User: What chemical problem does a nanobody face at this site on an HTH merR-type domain-containing protein from Lactobacillaceae?

Target sequence: MRIQEMAAESGLTTYALRFYERKGLVTPKRDARGDRDYSPVEQSAVHRIAMYRRAGLSVEEIKAIFTGMPTTEMITLLRTTRDKTIAQRQAMDETIAYLGEKIAHEEGRLKDGGQHIPTPSEDVDNDGLADN

Starting nanobody: EVQLAESGGGLVEPGGSLRLSCAASGRYISIFDMGWGRQAPGKQRELVATISDDGYKAYVDSVKGRFTISRDNAKNTVYLQMNSLKPEDTAVYYCNAATVTLGGIYQDSWGQGTQVTVSS

This is the structural model for those sequences.
């Protein structure tokens, strides 16, 4: 797999892939022309780098994982990262719920009568959030 | 330790298809990156397809679009669907289980292999 395809598949830029190679996180072999060839091993490594970066781990933390971080330290890092990710999902779930309530409110205004649409000053969003 | 038993090899004509199976025992495969390697006569074993513990699939260019790796963690089994087979695909195919410690440290287990022969 060439670097352009690896970038497209991983959602990383070719710049990021070269940077991670310089940092020693992934070492693709070179073909006869000197072009990078990502074997299944390197493809899997790039996938894991992308996952850890999306989770908010630093390059240094990923490198420490890759080079044999002590087991107790690894467990702490992974738990902290999972807890932060759960909190982020919960915040996104709250946003989704807000949008759902706002959609239902606007749908109710249509069903209550396309003939009777309150003025904006008379209509209060039931979720109490800014509806503008 | 995980033990791996391959099956589904055989003799097939060029352009034909085979489906390899790898039954794992002793450990659940859900914690492993799984893969298929092959070794042609006079050549080194090469890993041709992998599937991560979370389902990410990777292939060498020579088999991409023709081979499909899959896993069924409930059955503790890995599959390789091989389509459009070529004489160059003739090899002993080995199932692989790896606990990848990121940073290039692998701990590998290999099966005993199953012969695939593509005769012209």
């Amino acid at each position: 797999m060439r670097i352009q395809e690896m970038a497209a598949e991983s959602g990383l830029t070719t710049y990021a892939l070269r940077f991670y190679e310089r940092k020693g996180l992934v070492t693709p072999k070179r073909d006869a022309r000197g072009d990078r060839d990502y074997s299944p091993v390197e493809q899997s490594a790039v996938h894991r780098i992308a996952m850890y970066r999306r989770a908010g781990l630093s390059v240094e933390e990923i490198k420490a994982i890759f080079t044999g971080m002590p087991t107790t330290e690894m467990i702490t890092l992974l738990r902290t990262t999972r807890d932060k990710t759960i909190a982020q999902r919960q915040a996104m779930d709250e946003t989704i719920a807000y949008l759902g309530e706002k959609i239902a409110h606007e749908e109710g205004r249509l069903k209550d009568g396309g003939q009777h649409i309150p003025t904006p000053s008379e209509d209060v969003d039931n979720d109490g959030l800014a509806d503008n | 330790e995980v033990q791996l038993a391959e099956s589904g090899g055989g003799l097939v004509e060029p352009g034909g298809s085979l489906r390899l199976s790898c039954a794992a025992s002793g450990r659940y495969i859900s914690i492993f990156d799984m893969g298929w390697g092959r070794q042609a006569p006079g050549k080194q074993r090469e890993l041709v397809a992998t599937i991560s513990d979370d389902g990410y699939k990777a292939y060498v260019d020579s088999v991409k679009g023709r081979f499909t790796i899959s896993r069924d963690n409930a059955k503790n089994t890995v599959y390789l669907q091989m389509n459009s087979l070529k004489p160059e695909d003739t090899a002993v195919y080995y199932c692989n289980a790896a606990t990848v410690t990121l940073g290039g440290i692998y701990q590998d287990s290999w099966g005993q292999g199953t012969q695939v022969t593509v005769s012209s």

Expert: The site is largely helical and mixes charged, polar and hydrophobic side chains. A binder must fit that surface while replacing the hydrogen bonds that buried polar groups lose with water. All structures and outcomes here come from computation, not measurement. Numbering is sequential along each chain, not by an antibody scheme.

User: What does the replacement A58Y do in the binder's CDR2?

Expert: The starting design has no reliable pose, so A58 has no assignable contacts. Predicted affinity decreases. The tyrosine design also lacks a dependable pose, leaving the cause unclear.

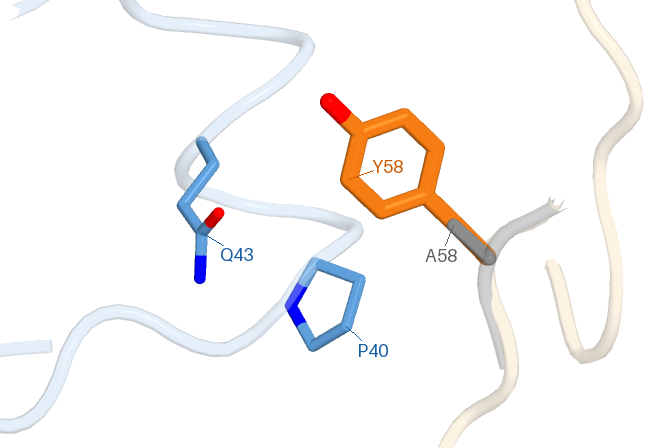
A58Y and target P40 and Q43, with the old binder laid onto the new pose; in close-ups the old side chain is gray, the new one orange and target residues blue. Each close-up shows one of several predicted models, with close polar atoms joined by dashes; the text counts only contacts that most of the models share.

User: What about L102I/G103D in CDR3?

Expert: Neither original residue has a known partner, and the pair is computed to be unfavorable. It branches one side chain nearer the backbone and swaps a flexible glycine for an acid, but the placement stays too uncertain to blame either.

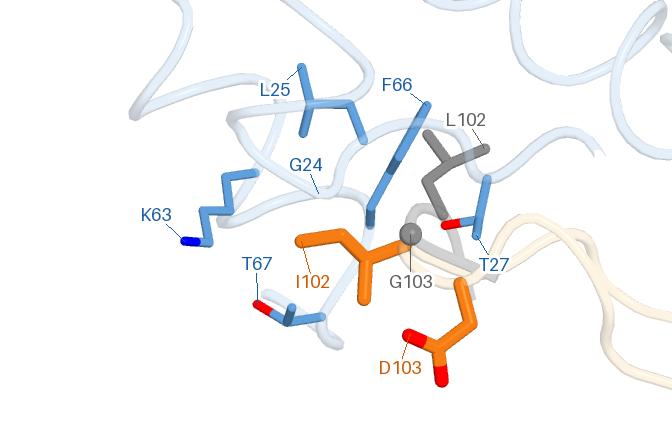
L102I/G103D with target G24, L25, T27, K63, F66 and T67, the old binder laid onto the new pose.

User: And Y59L in CDR2?

Expert: Y59's contacts are likewise undefined in the starting design. The modelled interaction gets weaker. Leucine removes the ring and hydroxyl, but no settled pose emerges to explain the effect.

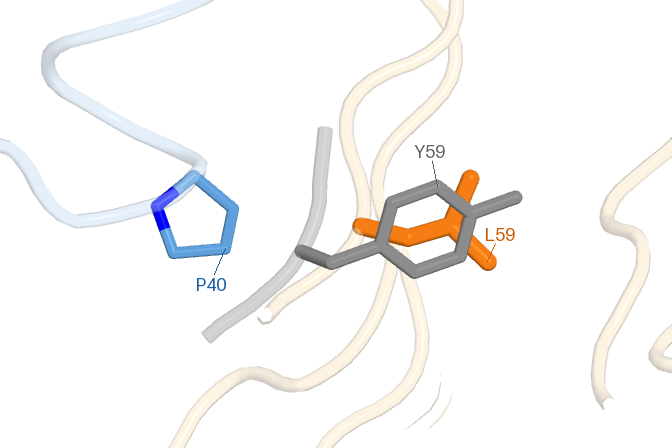
Y59L with target P40.

User: How does Y106R in CDR3 fare?

Expert: Y106 has no contact that can be trusted. The replacement brings a predicted gain, and this design becomes the current lead. The binder now has a defined pose, with R106 against target V41. Arginine's hydrocarbon stem may cover the valine while its charge stays in water, though one contact hardly explains the whole change.

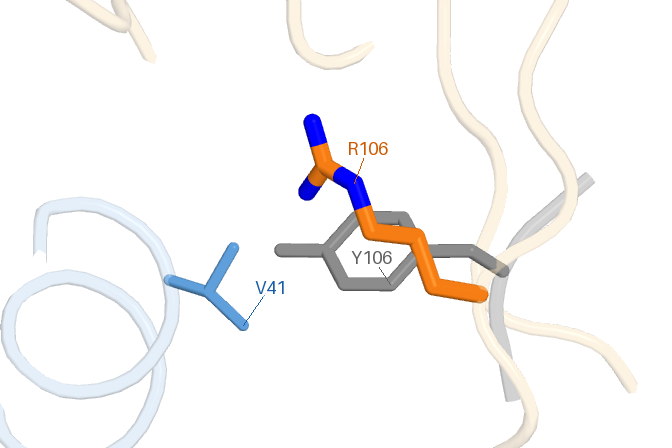
Y106R with target V41.

User: Starting from that lead, what does Y56S do in CDR2?

Expert: Y56 hydrogen-bonds to target E9 and lies against Q43, S44 and H47. Predicted affinity decreases sharply, and the pose becomes uncertain. Serine keeps a hydroxyl, but is probably too short to reach the glutamate or cover the helix as the ring does.

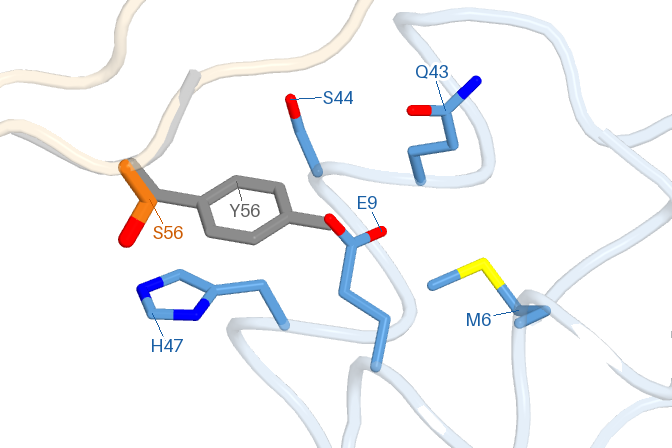
Y56S with target M6, E9, Q43, S44 and H47, the variant laid onto the earlier design's pose.

User: What happens with Y59L/R106P?

Expert: In the current lead, Y59's backbone hydrogen-bonds to target Q43, and R106 rests on target V41. The result is a large predicted loss, with no reliable pose. Proline may distort CDR3, but leucine at 59 is already computed to be unfavorable in the starting design, so the blame cannot be apportioned.

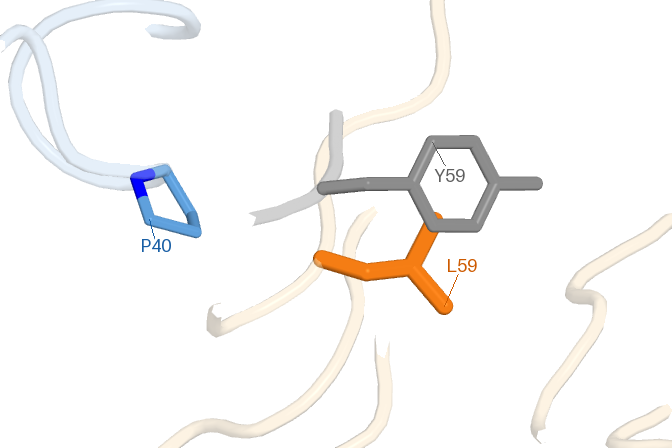
Y59L with target P40.

User: And Y56D/L102R?

Expert: Y56 has its bond to target E9 and its packing along the helix, while L102 only grazes target I65, G68 and M69. The combination is predicted to be deleterious. The binder adopts another pose, where D56 has no lasting contact and R102 meets the target's G56. Aspartate lacks the ring and could repel E9, although the paired replacement and altered pose leave that uncertain.

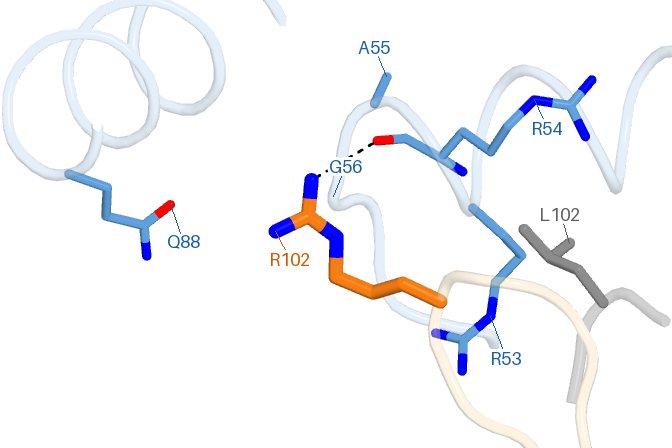
L102R with target R53, R54, A55, G56 and Q88, the old binder laid onto the new pose.

User: What does Y59Q do?

Expert: Y59 engages target Q43 through its backbone. The replacement is predicted to be roughly neutral, and the current lead stays. Q59 keeps the same hydrogen bond, which suggests that the ring is dispensable.

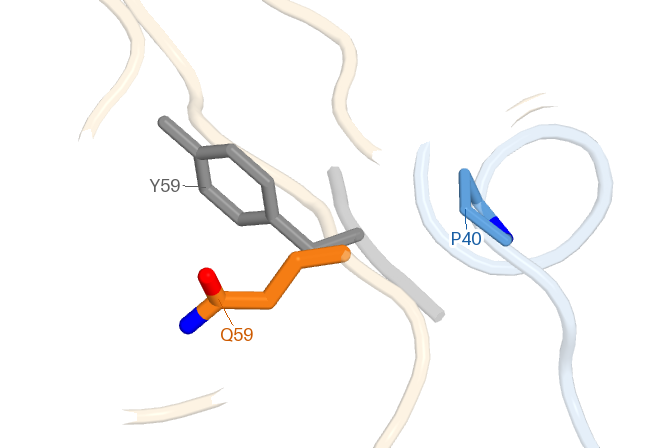
Y59Q with target P40.

User: How about Y59I?

Expert: The starting point is again that backbone bond to target Q43. This time predicted affinity decreases, and the binder has no clear placement. Isoleucine has the same backbone groups, so the contacts offer no explanation. Tyrosine and glutamine both have polar tips, unlike leucine and isoleucine, and may better support the local structure.

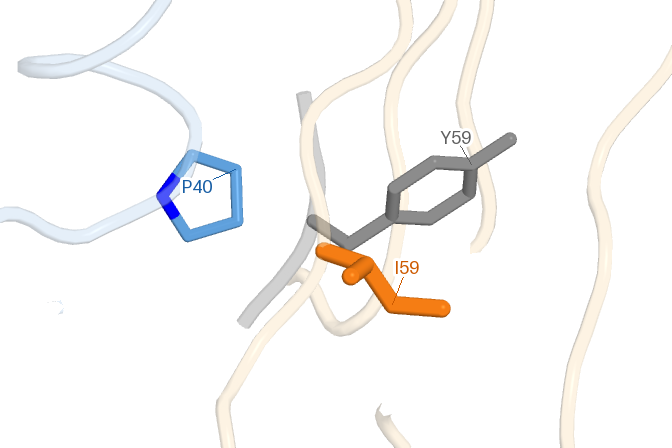
Y59I with target P40.

User: What about V100I/T101G in CDR3?

Expert: Neither V100 nor T101 touches the target consistently. The modelled interaction gets stronger, so both replacements join Y106R in the current lead. I100 brushes target F66, and G101 lightly meets T67 and G68. A larger hydrophobic side chain beside a flexible glycine may let the loop approach, but these contacts are faint and neither replacement can be credited alone.

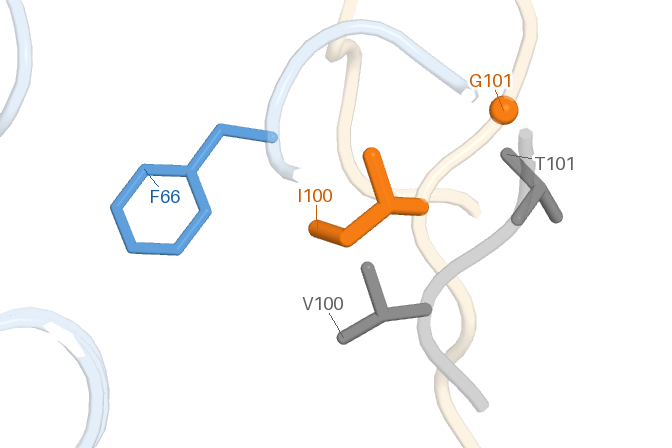
V100I/T101G with target F66.

User: What does S52I do in CDR2?

Expert: S52 makes only glancing contact with target R48. Predicted affinity increases greatly, and this design becomes the current lead. I52 packs against target S44 and R48. Elsewhere, binder D54 now rests on target H47, and binder D61 hydrogen-bonds to the backbone of target M1. Isoleucine probably fills space that serine leaves open beside the arginine's hydrocarbon stem, seating the surrounding residues more closely.

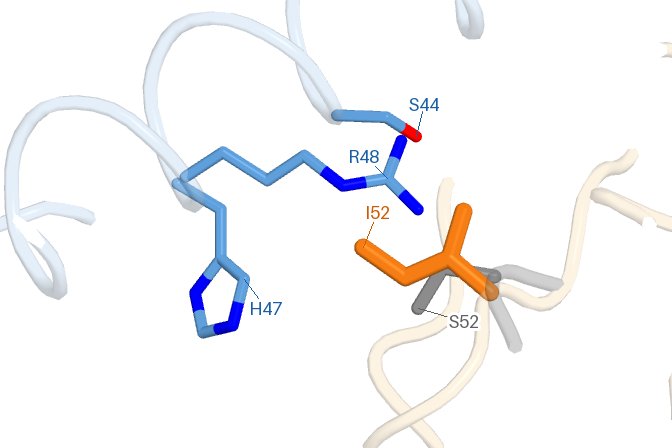
S52I with target S44, H47 and R48.

User: And A58Q on that lead?

Expert: A58 nestles against target P40 and Q43. The replacement is computed to be strongly unfavorable, and the pose is no longer dependable. There seems to be room for little more than a methyl group, which would also fit the predicted loss with tyrosine.

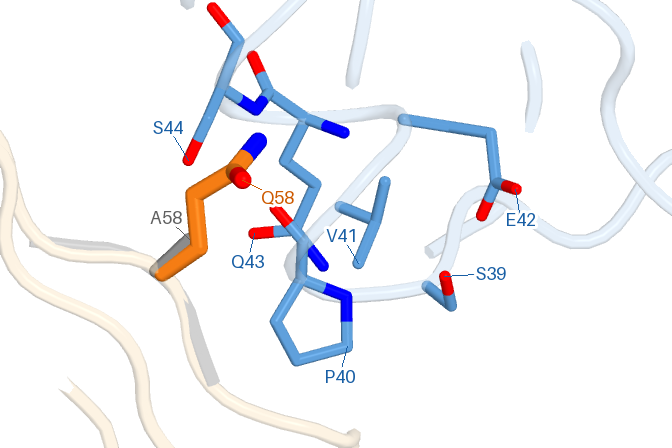
A58Q with target S39, P40, V41, E42, Q43 and S44, the variant laid onto the earlier design's pose.

User: How does I52V/G104I fare?

Expert: I52 covers target S44 and R48, while G104 skims target F66, T67 and G68. Together the replacements give a predicted loss. V52 keeps R48 but loses S44, and I104 packs against target L25, F66 and T67. Binder I105 and R106 also pick up contacts with target T67 and V41, respectively. The added CDR3 packing may fail to repay the shorter side chain at 52, or losing glycine may strain the loop.

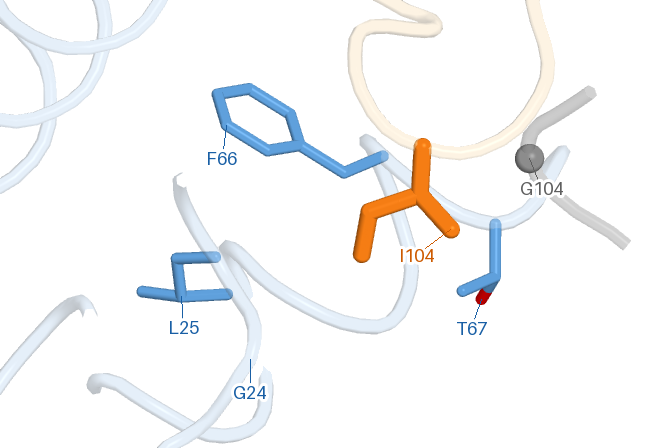
G104I with target G24, L25, F66 and T67, the old binder laid onto the new pose.

User: What about Y56V?

Expert: In the current lead, Y56 hydrogen-bonds to target E9 and packs against E9, Q43, S44 and H47. The modelled interaction gets much weaker, with no well-defined pose. Valine offers neither the hydroxyl nor the broad ring. Taken with serine, this suggests that a short side chain falls short here whether polar or hydrophobic.

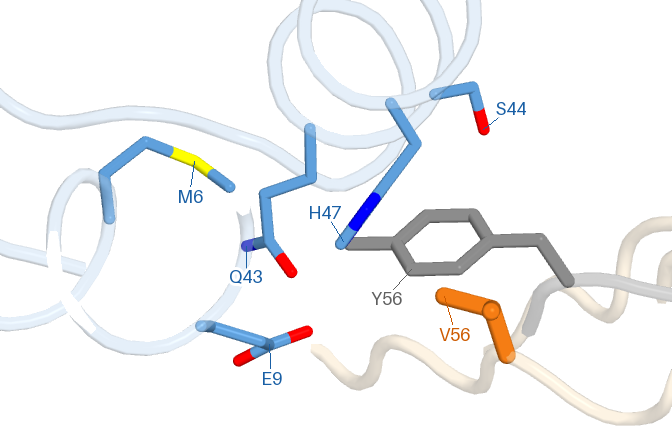
Y56V with target M6, E9, Q43, S44 and H47.

User: And Y56H/Y59L?

Expert: Y56 holds those same contacts, and Y59 has its backbone bond to target Q43. The pair is predicted to be strongly deleterious and leaves the binder's position unresolved. Histidine is aromatic but may be too short to reach target E9. Because Y59L carries its own predicted loss in the starting design, histidine's share is unknown.

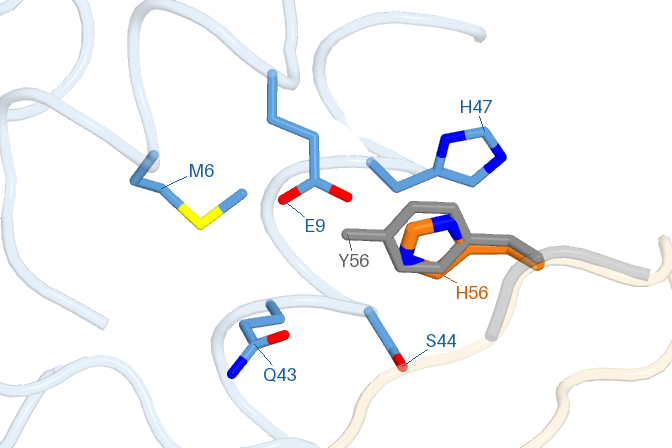
Y56H with target M6, E9, Q43, S44 and H47, the variant laid onto the earlier design's pose.

User: Which design is best overall?

Expert: The one carrying S52I/V100I/T101G/Y106R. Its predicted affinity is far above that of the start, and its interface is modelled with confidence.

Final sequence: EVQLAESGGGLVEPGGSLRLSCAASGRYISIFDMGWGRQAPGKQRELVATIIDDGYKAYVDSVKGRFTISRDNAKNTVYLQMNSLKPEDTAVYYCNAATIGLGGIRQDSWGQGTQVTVSS

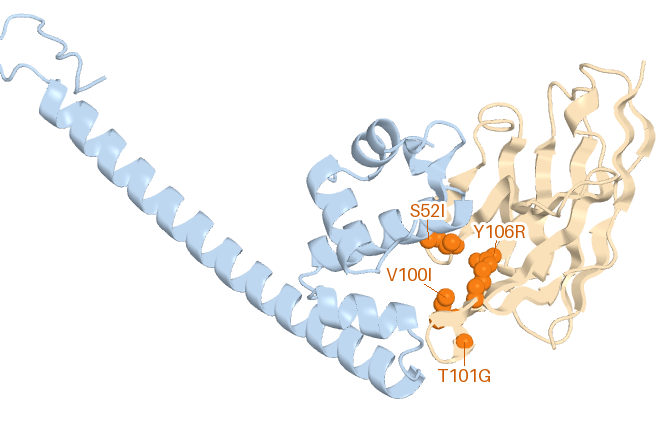
The whole final complex, with the target pale blue, the binder pale orange and side chains that differ from the start as orange spheres.

User: What does this target want from a binder?

Expert: The predictions favor an interface carried by CDR2 and its neighbors, laid along the target helix from P40 to R48. On the binder, they favor isoleucine at 52 to cover target S44 and R48, tyrosine at 56 to pack on the helix and reach target E9, and a small alanine at 58 against target P40 and Q43. Position 59 bonds through its backbone and accepts tyrosine or glutamine.

The surrounding modelled contacts are untested by replacement. Binder D33 and D53 form salt bridges with target R48, and binder K64 forms one with target E5. Binder D54 and T50 hydrogen-bond to target H47 and S44, respectively, while T50 and V60 pack on target P40. Binder D61 bonds to the backbone of target M1 but sits near the like charges of target E5 and D37, a possible cost.

In CDR3, the predictions favor R106 and the I100/G101 pair, although none is a main contact in the final complex, so their role may be indirect. They disfavor short side chains at 56, bulk at 58, leucine or isoleucine at 59, and trading packing at 52 for more contact through CDR3.